# Tuning an antibody Fv against a Paraburkholderia nickel-binding protein

The starting design is an antibody Fv that sits against a helix and neighbouring strands of a nickel-binding protein from Paraburkholderia.

Target: MSYVVVERSFPTPQSDADLSVVEDRLAACSDLHGIVWKRSVVSIDRMHMICEYEAPDAETVRKVQREGSSVFDHIWSGDVIES

Starting design: VH: QVQLQESGPGLVKPSETLSLTCTVSGGPVLSLGYLLGWIRQPPGKGLEWIGSILLSLRTVYNPSLKSRVTISVDTSKNQFSLKMNSMTAADTAVYYCARLKRRKVRRPGGDPGDNNSYWGQGTLVTVSS VL: QSALTQPPSVSGAPGQRVAISCTGSSAYIGRNNLLHWYQQLPRTAPKLLIYGSSNRPSGVPDRFSGSQSGTSASLVITGLQPEDEADYFCQSLRRSSSLSVFGTGTKVTVL

All structures and binding outcomes here are predicted by computer, not measured. Binder residues are marked VH or VL and numbered sequentially along each chain.

VH Leu32, Leu55 and Ser56 lie along the target helix from Asp16 to Asp24. Around them, VH Arg107 and Arg102 pair with target Asp16 and Asp24, while VL Arg94 and Arg31 pair with target Asp31 and Glu54. Each mutant is compared with the parent, the best design so far, which stays unless replaced.

## VH Leu32Phe/Arg103Phe

Q: VH Leu32 in CDR-H1 rests on target Asp16, and VH Arg103 in CDR-H3 on target Trp37. What if both become phenylalanine?

A: Predicted affinity hardly moves. Each ring keeps its predecessor's partner, while VH Arg58 gains a salt bridge to target Asp24 and VH Arg107 loses its own to Asp16. Opposing effects may cancel.

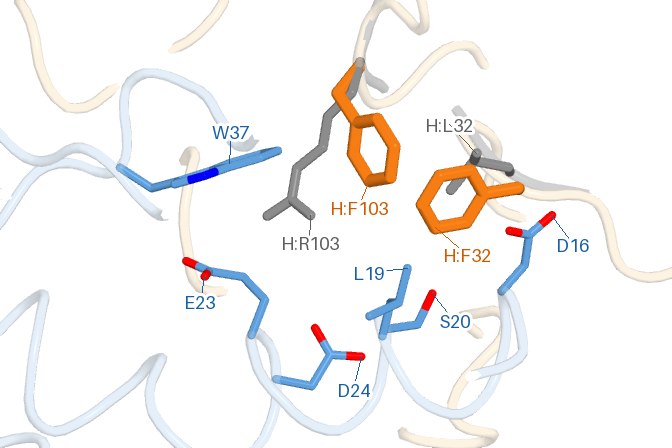
VH Leu32Phe/Arg103Phe near target Asp16, Glu23 and Trp37, with old side chains gray, new ones orange and target residues blue. In every panel, a dashed line is a polar contact in that particular model; a bond that most other predictions lack is treated as absent in the text.

## VH Ser56Thr and VL Arg95Tyr

Q: VH Ser56 in CDR-H2 nestles against target Ser20, Val21 and Asp24, hydrogen-bonding to Asp24. VL Arg95 in CDR-L3 lies near the like-charged target Lys38. How do threonine and tyrosine fare?

A: The pair is expected to reduce affinity. The tyrosine reaches target Trp37, and the threonine keeps the hydrogen bond but no longer packs against Asp24. Elsewhere, salt bridges reshuffle. The added methyl may crowd the helix, though either swap could be responsible.

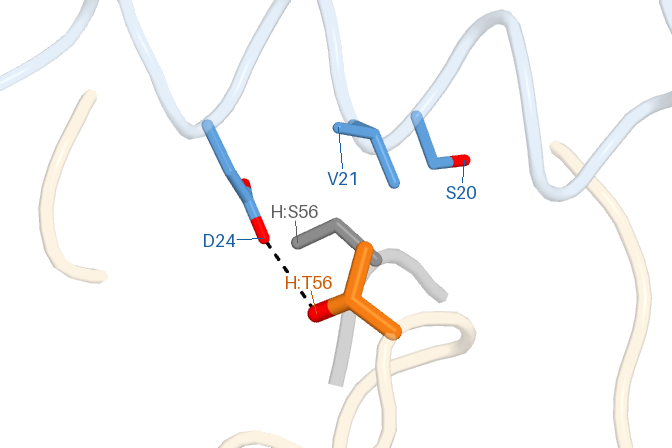
VH Ser56Thr beside target Ser20, Val21 and Asp24.

## VH Arg102Tyr and VL Arg94His

Q: VH Arg102 and VL Arg94 form salt bridges with target Asp24 and Asp31. What happens with rings in their place?

A: Affinity is expected to fall. The tyrosine finds no stable partner and the histidine only grazes Asp31. Mostly uncharged rings probably suit these carboxylates less well, and new bridges from VH Arg58 and Arg103 do not make up the difference.

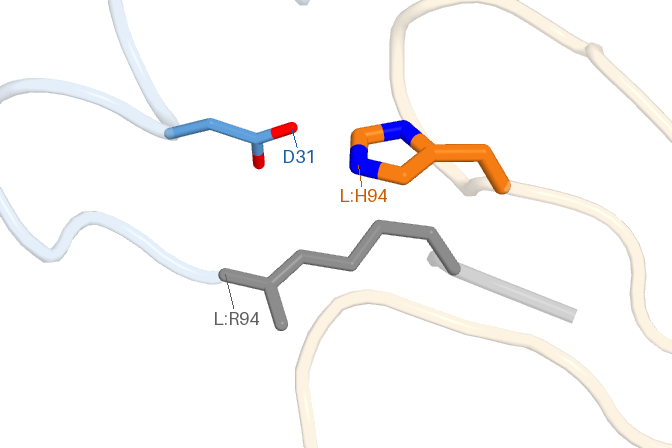
VL Arg94His beside target Asp31.

## VL Asn32Gln

Q: VL Asn32 in CDR-L1 brushes target Val36. What does a longer amide do?

A: Modelled affinity stays about level. Glutamine reaches far enough to pack against Val36, apparently to little effect.

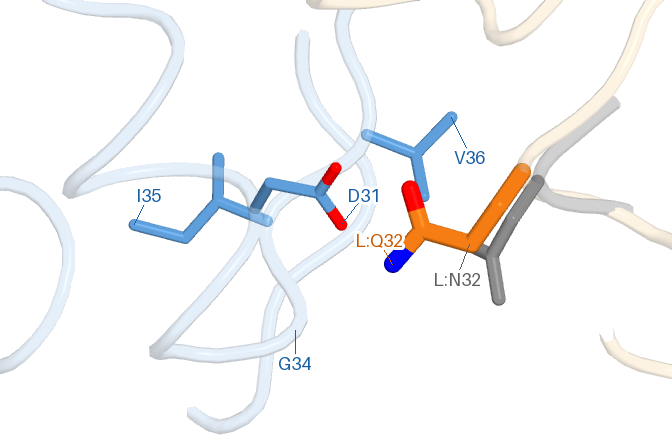
VL Asn32Gln near target Asp31 and Val36.

## VH Leu55Gln/Ser56Arg

Q: VH Leu55 covers target Asp16, Ala17 and Ser20, next to VH Ser56 on Ser20, Val21 and Asp24. How do long polar replacements behave?

A: They are expected to reduce affinity sharply. The complex can no longer be modelled with confidence, so contacts offer no explanation. Lost hydrophobic cover and crowding are both plausible.

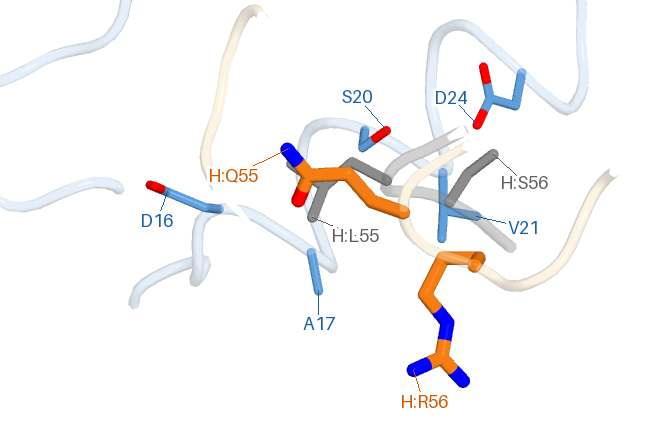
VH Leu55Gln/Ser56Arg by target Asp16, Ala17, Ser20, Val21 and Asp24.

## VH Tyr34His

Q: VH Tyr34 in CDR-H1 has no lasting contact with the target. What follows from a smaller ring?

A: No clear affinity change is predicted. Histidine also stays clear of the target, though VH Ser56 gains a backbone hydrogen bond with target Ser20.

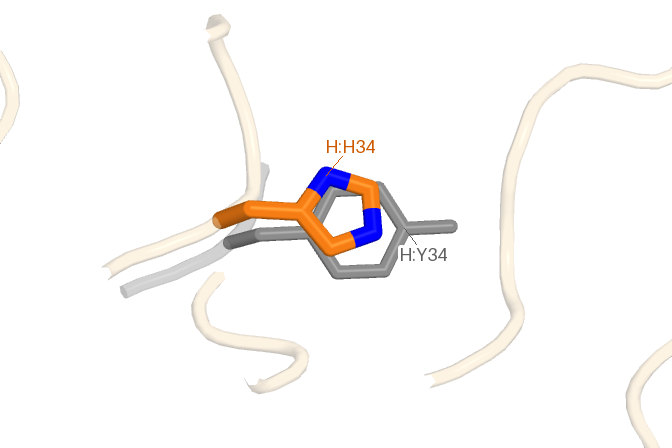
VH Tyr34His, with no target residue close enough to draw.

## VH Ser56Leu

Q: VH Ser56 touches target Ser20 and Val21 and hydrogen-bonds to Asp24. What does leucine alone do here?

A: Predicted affinity plunges, and no reliable binding arrangement emerges. This isolates the position: leucine adds bulk and removes the hydroxyl where a small polar residue seems to fit.

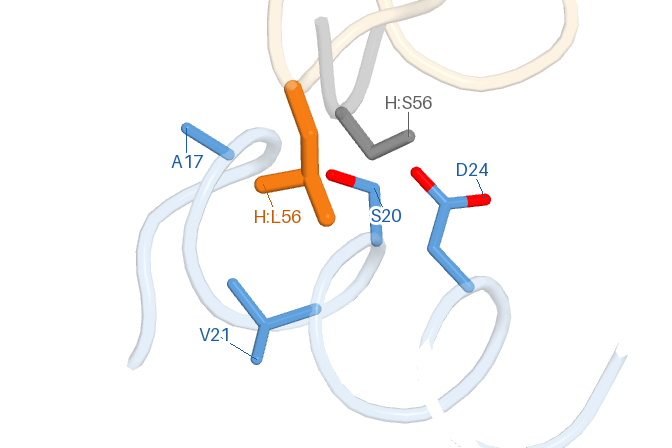
VH Ser56Leu near target Ser20, Val21 and Asp24.

## VH Leu32Pro and VL Ser96Asp

Q: VH Leu32 leans on target Asp16, while VL Ser96 touches target Ala27 and hydrogen-bonds to Asp31. What about proline and aspartate?

A: A large loss of affinity is expected, with the binder's placement left uncertain. Aspartate could repel Asp31, and proline could distort CDR-H1, but the effects cannot be separated.

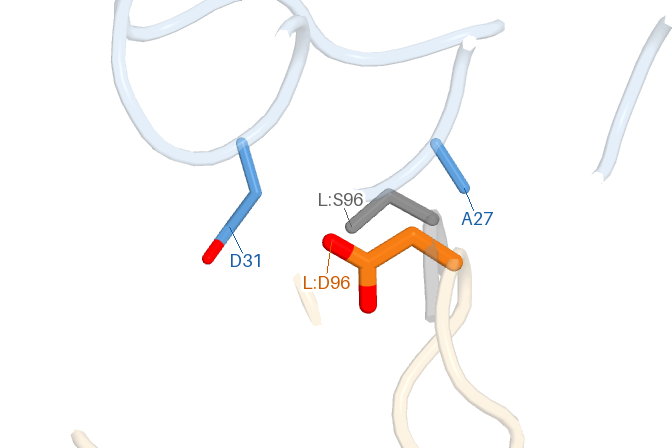
VL Ser96Asp near target Ala27 and Asp31.

## VH Leu35Gly/Arg103Tyr

Q: VH Leu35 makes no regular target contact, and VH Arg103 lies on target Trp37. How do glycine and tyrosine compare?

A: This mutant is expected to enhance affinity and becomes the parent. Tyrosine stays on Trp37, glycine remains out of contact, and VH Arg102 loses its bridge to target Asp24. Aromatic packing may help, or glycine may let the loops settle differently.

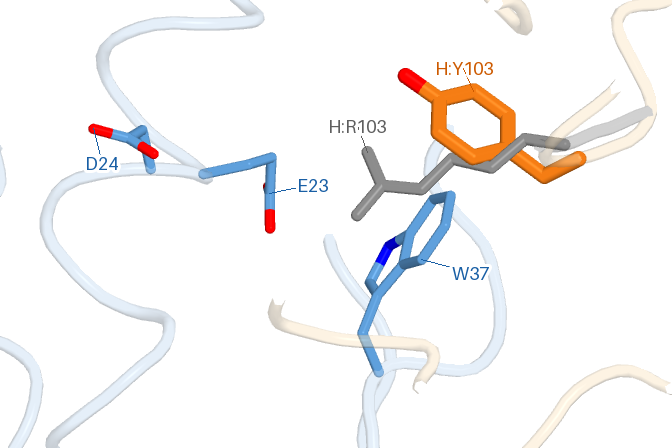
VH Arg103Tyr near target Glu23, Asp24 and Trp37.

## VH Ser56Pro and VL Arg95Lys

Q: VH Ser56 sits against target Ser20, Val21 and Asp24, and VL Arg95 near Lys38. What do proline and lysine bring?

A: They are expected to reduce affinity greatly. Proline retains only Val21, lysine skims target Val36 and Trp37, and both VH Leu55 and Arg107 let go of target Asp16. This suggests a disturbed fit along the helix.

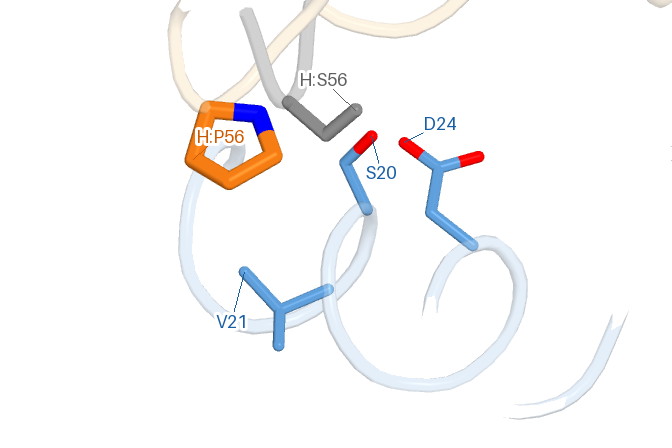
VH Ser56Pro by target Ser20, Val21 and Asp24.

## VH Leu32Phe

Q: VH Leu32 still rests on target Asp16. What does phenylalanine do by itself?

A: Computed affinity drops. The ring still touches Asp16, so the contacts do not show why. VH Arg103Phe may have masked this cost earlier, although the parent has also changed.

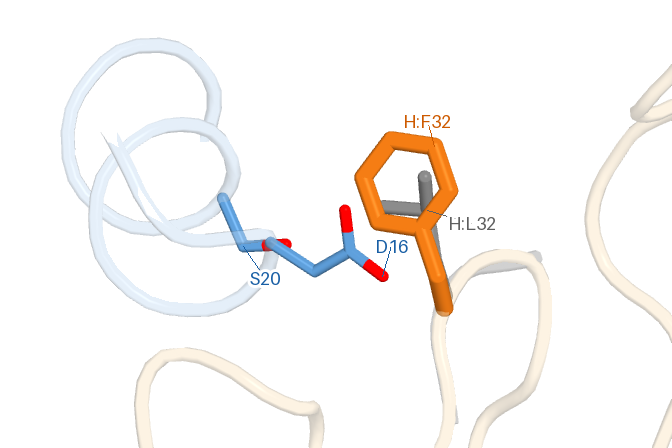
VH Leu32Phe near target Asp16 and Ser20.

## VL Leu34Tyr

Q: VL Leu34 in CDR-L1 has no settled target contact. What happens with tyrosine?

A: The swap is expected to enhance affinity and is carried forward. The ring only just reaches target Trp37, but VH Arg102 now forms a salt bridge with target Glu23, and VH Tyr103 hydrogen-bonds to it. VH Ser56 trades packing on Asp24 for a backbone hydrogen bond with Ser20. The benefit may be indirect, through better positioning of CDR-H3.

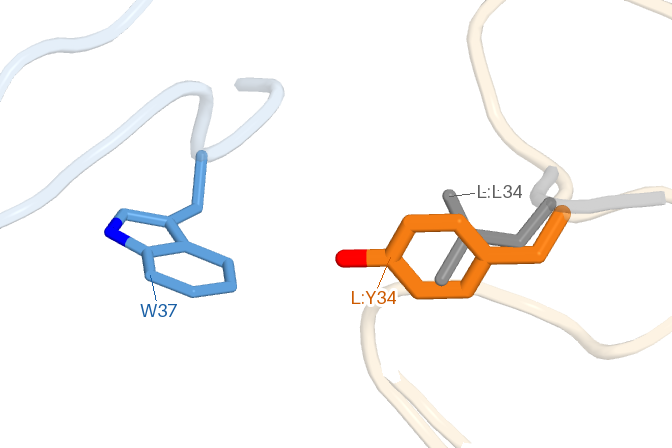
VL Leu34Tyr near target Trp37.

## VH Tyr103Thr

Q: VH Tyr103 packs against target Trp37 and Glu23, hydrogen-bonding to the latter. How does a shorter hydroxyl-bearing residue fare?

A: A steep fall in affinity is predicted. Threonine touches Trp37 but loses Glu23, suggesting that this position needs the reach to span both.

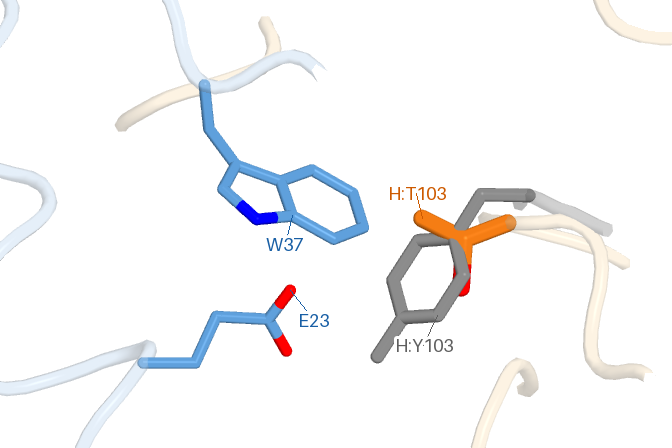
VH Tyr103Thr near target Glu23 and Trp37.

## VH Leu32Val/Arg107Ser

Q: Both residues meet target Asp16, VH Leu32 by packing and VH Arg107 by a salt bridge, close to the positive target Arg46. What if both shrink?

A: Expected affinity is much lower. Valine keeps its contact, serine makes no stable one, and VH Tyr103 loses target Glu23. The bridge may outweigh any repulsion from Arg46, though valine could share the blame.

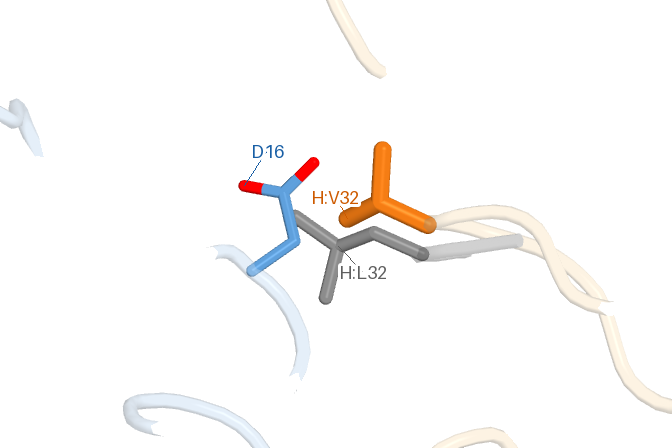
VH Leu32Val beside target Asp16.

## VL Tyr28Lys/Asn32Gln

Q: In CDR-L1, VL Tyr28 stays off the target and VL Asn32 brushes target Val36. What do lysine and glutamine do together?

A: They are expected to enhance affinity, giving a new parent. Glutamine now packs against target Asp31, while lysine has no steady partner. Glutamine alone was neutral in an earlier parent, so the gain could reflect lysine's charge facing an acidic target, the new contact, or both.

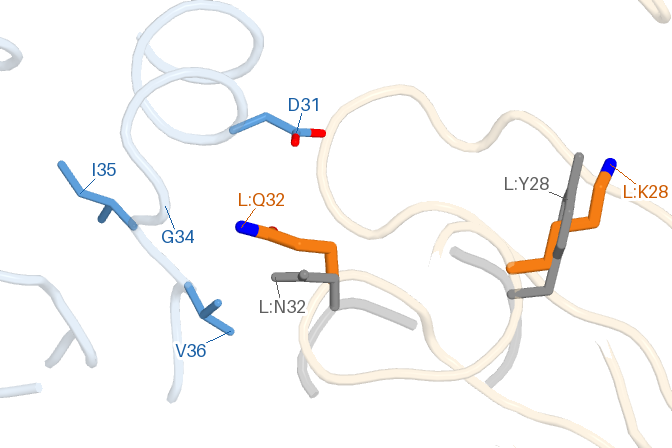
VL Tyr28Lys/Asn32Gln, with target Asp31 and Val36 nearby.

## VH Arg102Glu and VL Gln32Arg

Q: VH Arg102 pairs with target Glu23, and VL Gln32 lies against target Asp31. What comes of reversing one charge and adding another?

A: The mutant is expected to reduce affinity. The new arginine bonds to both the carboxylate and backbone of Asp31, but the glutamate loses contact. Putting a negative charge by Glu23 may cost more than those bonds return.

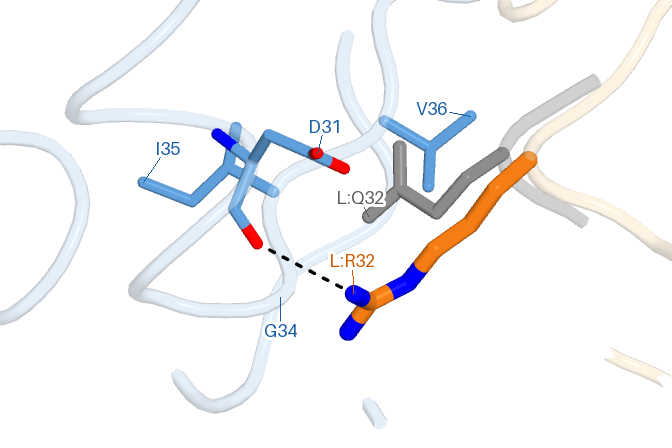
VL Gln32Arg near target Asp31 and Val36.

## VH Gly113Asp and VL Asn55Lys

Q: Neither VH Gly113 in CDR-H3 nor VL Asn55 in CDR-L2 holds on to the target. What does charging them do?

A: Predicted affinity is essentially unchanged. Neither new side chain engages the target, which probably explains the indifference.

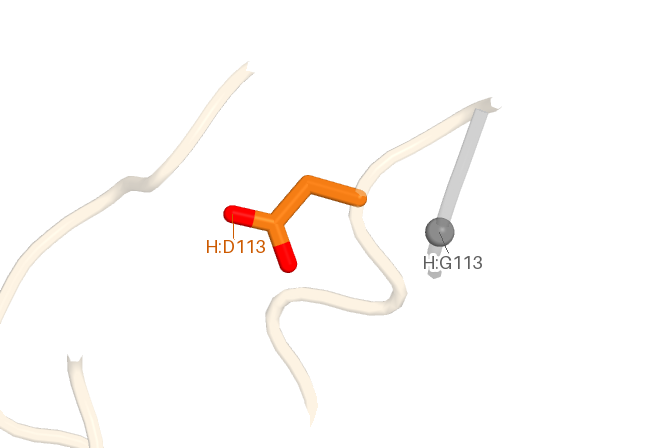
VH Gly113Asp, with no target residue within drawing range.

## VH Ser56Arg/Arg107His

Q: VH Ser56 packs on target Val21 and hydrogen-bonds with Ser20 and Asp24, while VH Arg107 pairs with Asp16. How do arginine and histidine perform?

A: Modelled affinity falls heavily. Arginine keeps only Val21, and histidine loses Asp16. Crowding and the missing salt bridge may both contribute.

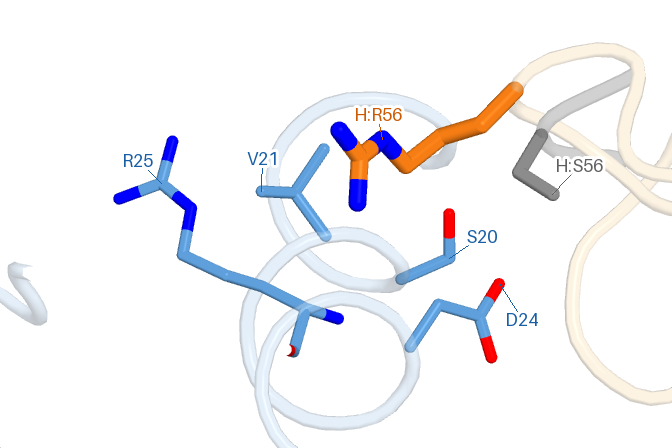
VH Ser56Arg near target Ser20, Val21, Asp24 and Arg25.

## The resulting design

The best design carries VH Leu35Gly/Arg103Tyr and VL Tyr28Lys/Asn32Gln/Leu34Tyr. Its interface is modelled confidently, and it is expected to bind far more strongly than the starting design.

Final design: VH: QVQLQESGPGLVKPSETLSLTCTVSGGPVLSLGYGLGWIRQPPGKGLEWIGSILLSLRTVYNPSLKSRVTISVDTSKNQFSLKMNSMTAADTAVYYCARLKRYKVRRPGGDPGDNNSYWGQGTLVTVSS VL: QSALTQPPSVSGAPGQRVAISCTGSSAKIGRQNYLHWYQQLPRTAPKLLIYGSSNRPSGVPDRFSGSQSGTSASLVITGLQPEDEADYFCQSLRRSSSLSVFGTGTKVTVL

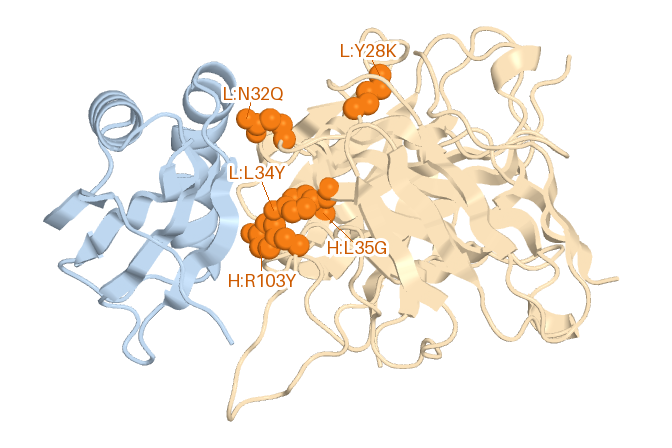
The final complex, with the target pale blue, the binder pale orange and side chains that differ from the start as orange spheres.

## What this target wants

The predictions favor a close fit along the target helix, with leucines at VH 32 and 55 and a small serine at VH 56. They favor tyrosine at VH 103, spanning target Glu23 and Trp37, and another at VL 34.

The best model also meets the target's acids with arginines: VH 107 for Asp16, VH 102 for Glu23, VL 94 for Asp31 and VL 31 for Glu54. VL Ser96 and Gln32 complete the cover of Asp31. Much of this evidence comes from paired swaps, so individual contributions remain uncertain.

The predictions argue against bulk or proline at VH 56, phenylalanine at VH 32, a short residue at VH 103, and removing salt-bridging arginines or placing acids opposite the target's carboxylates.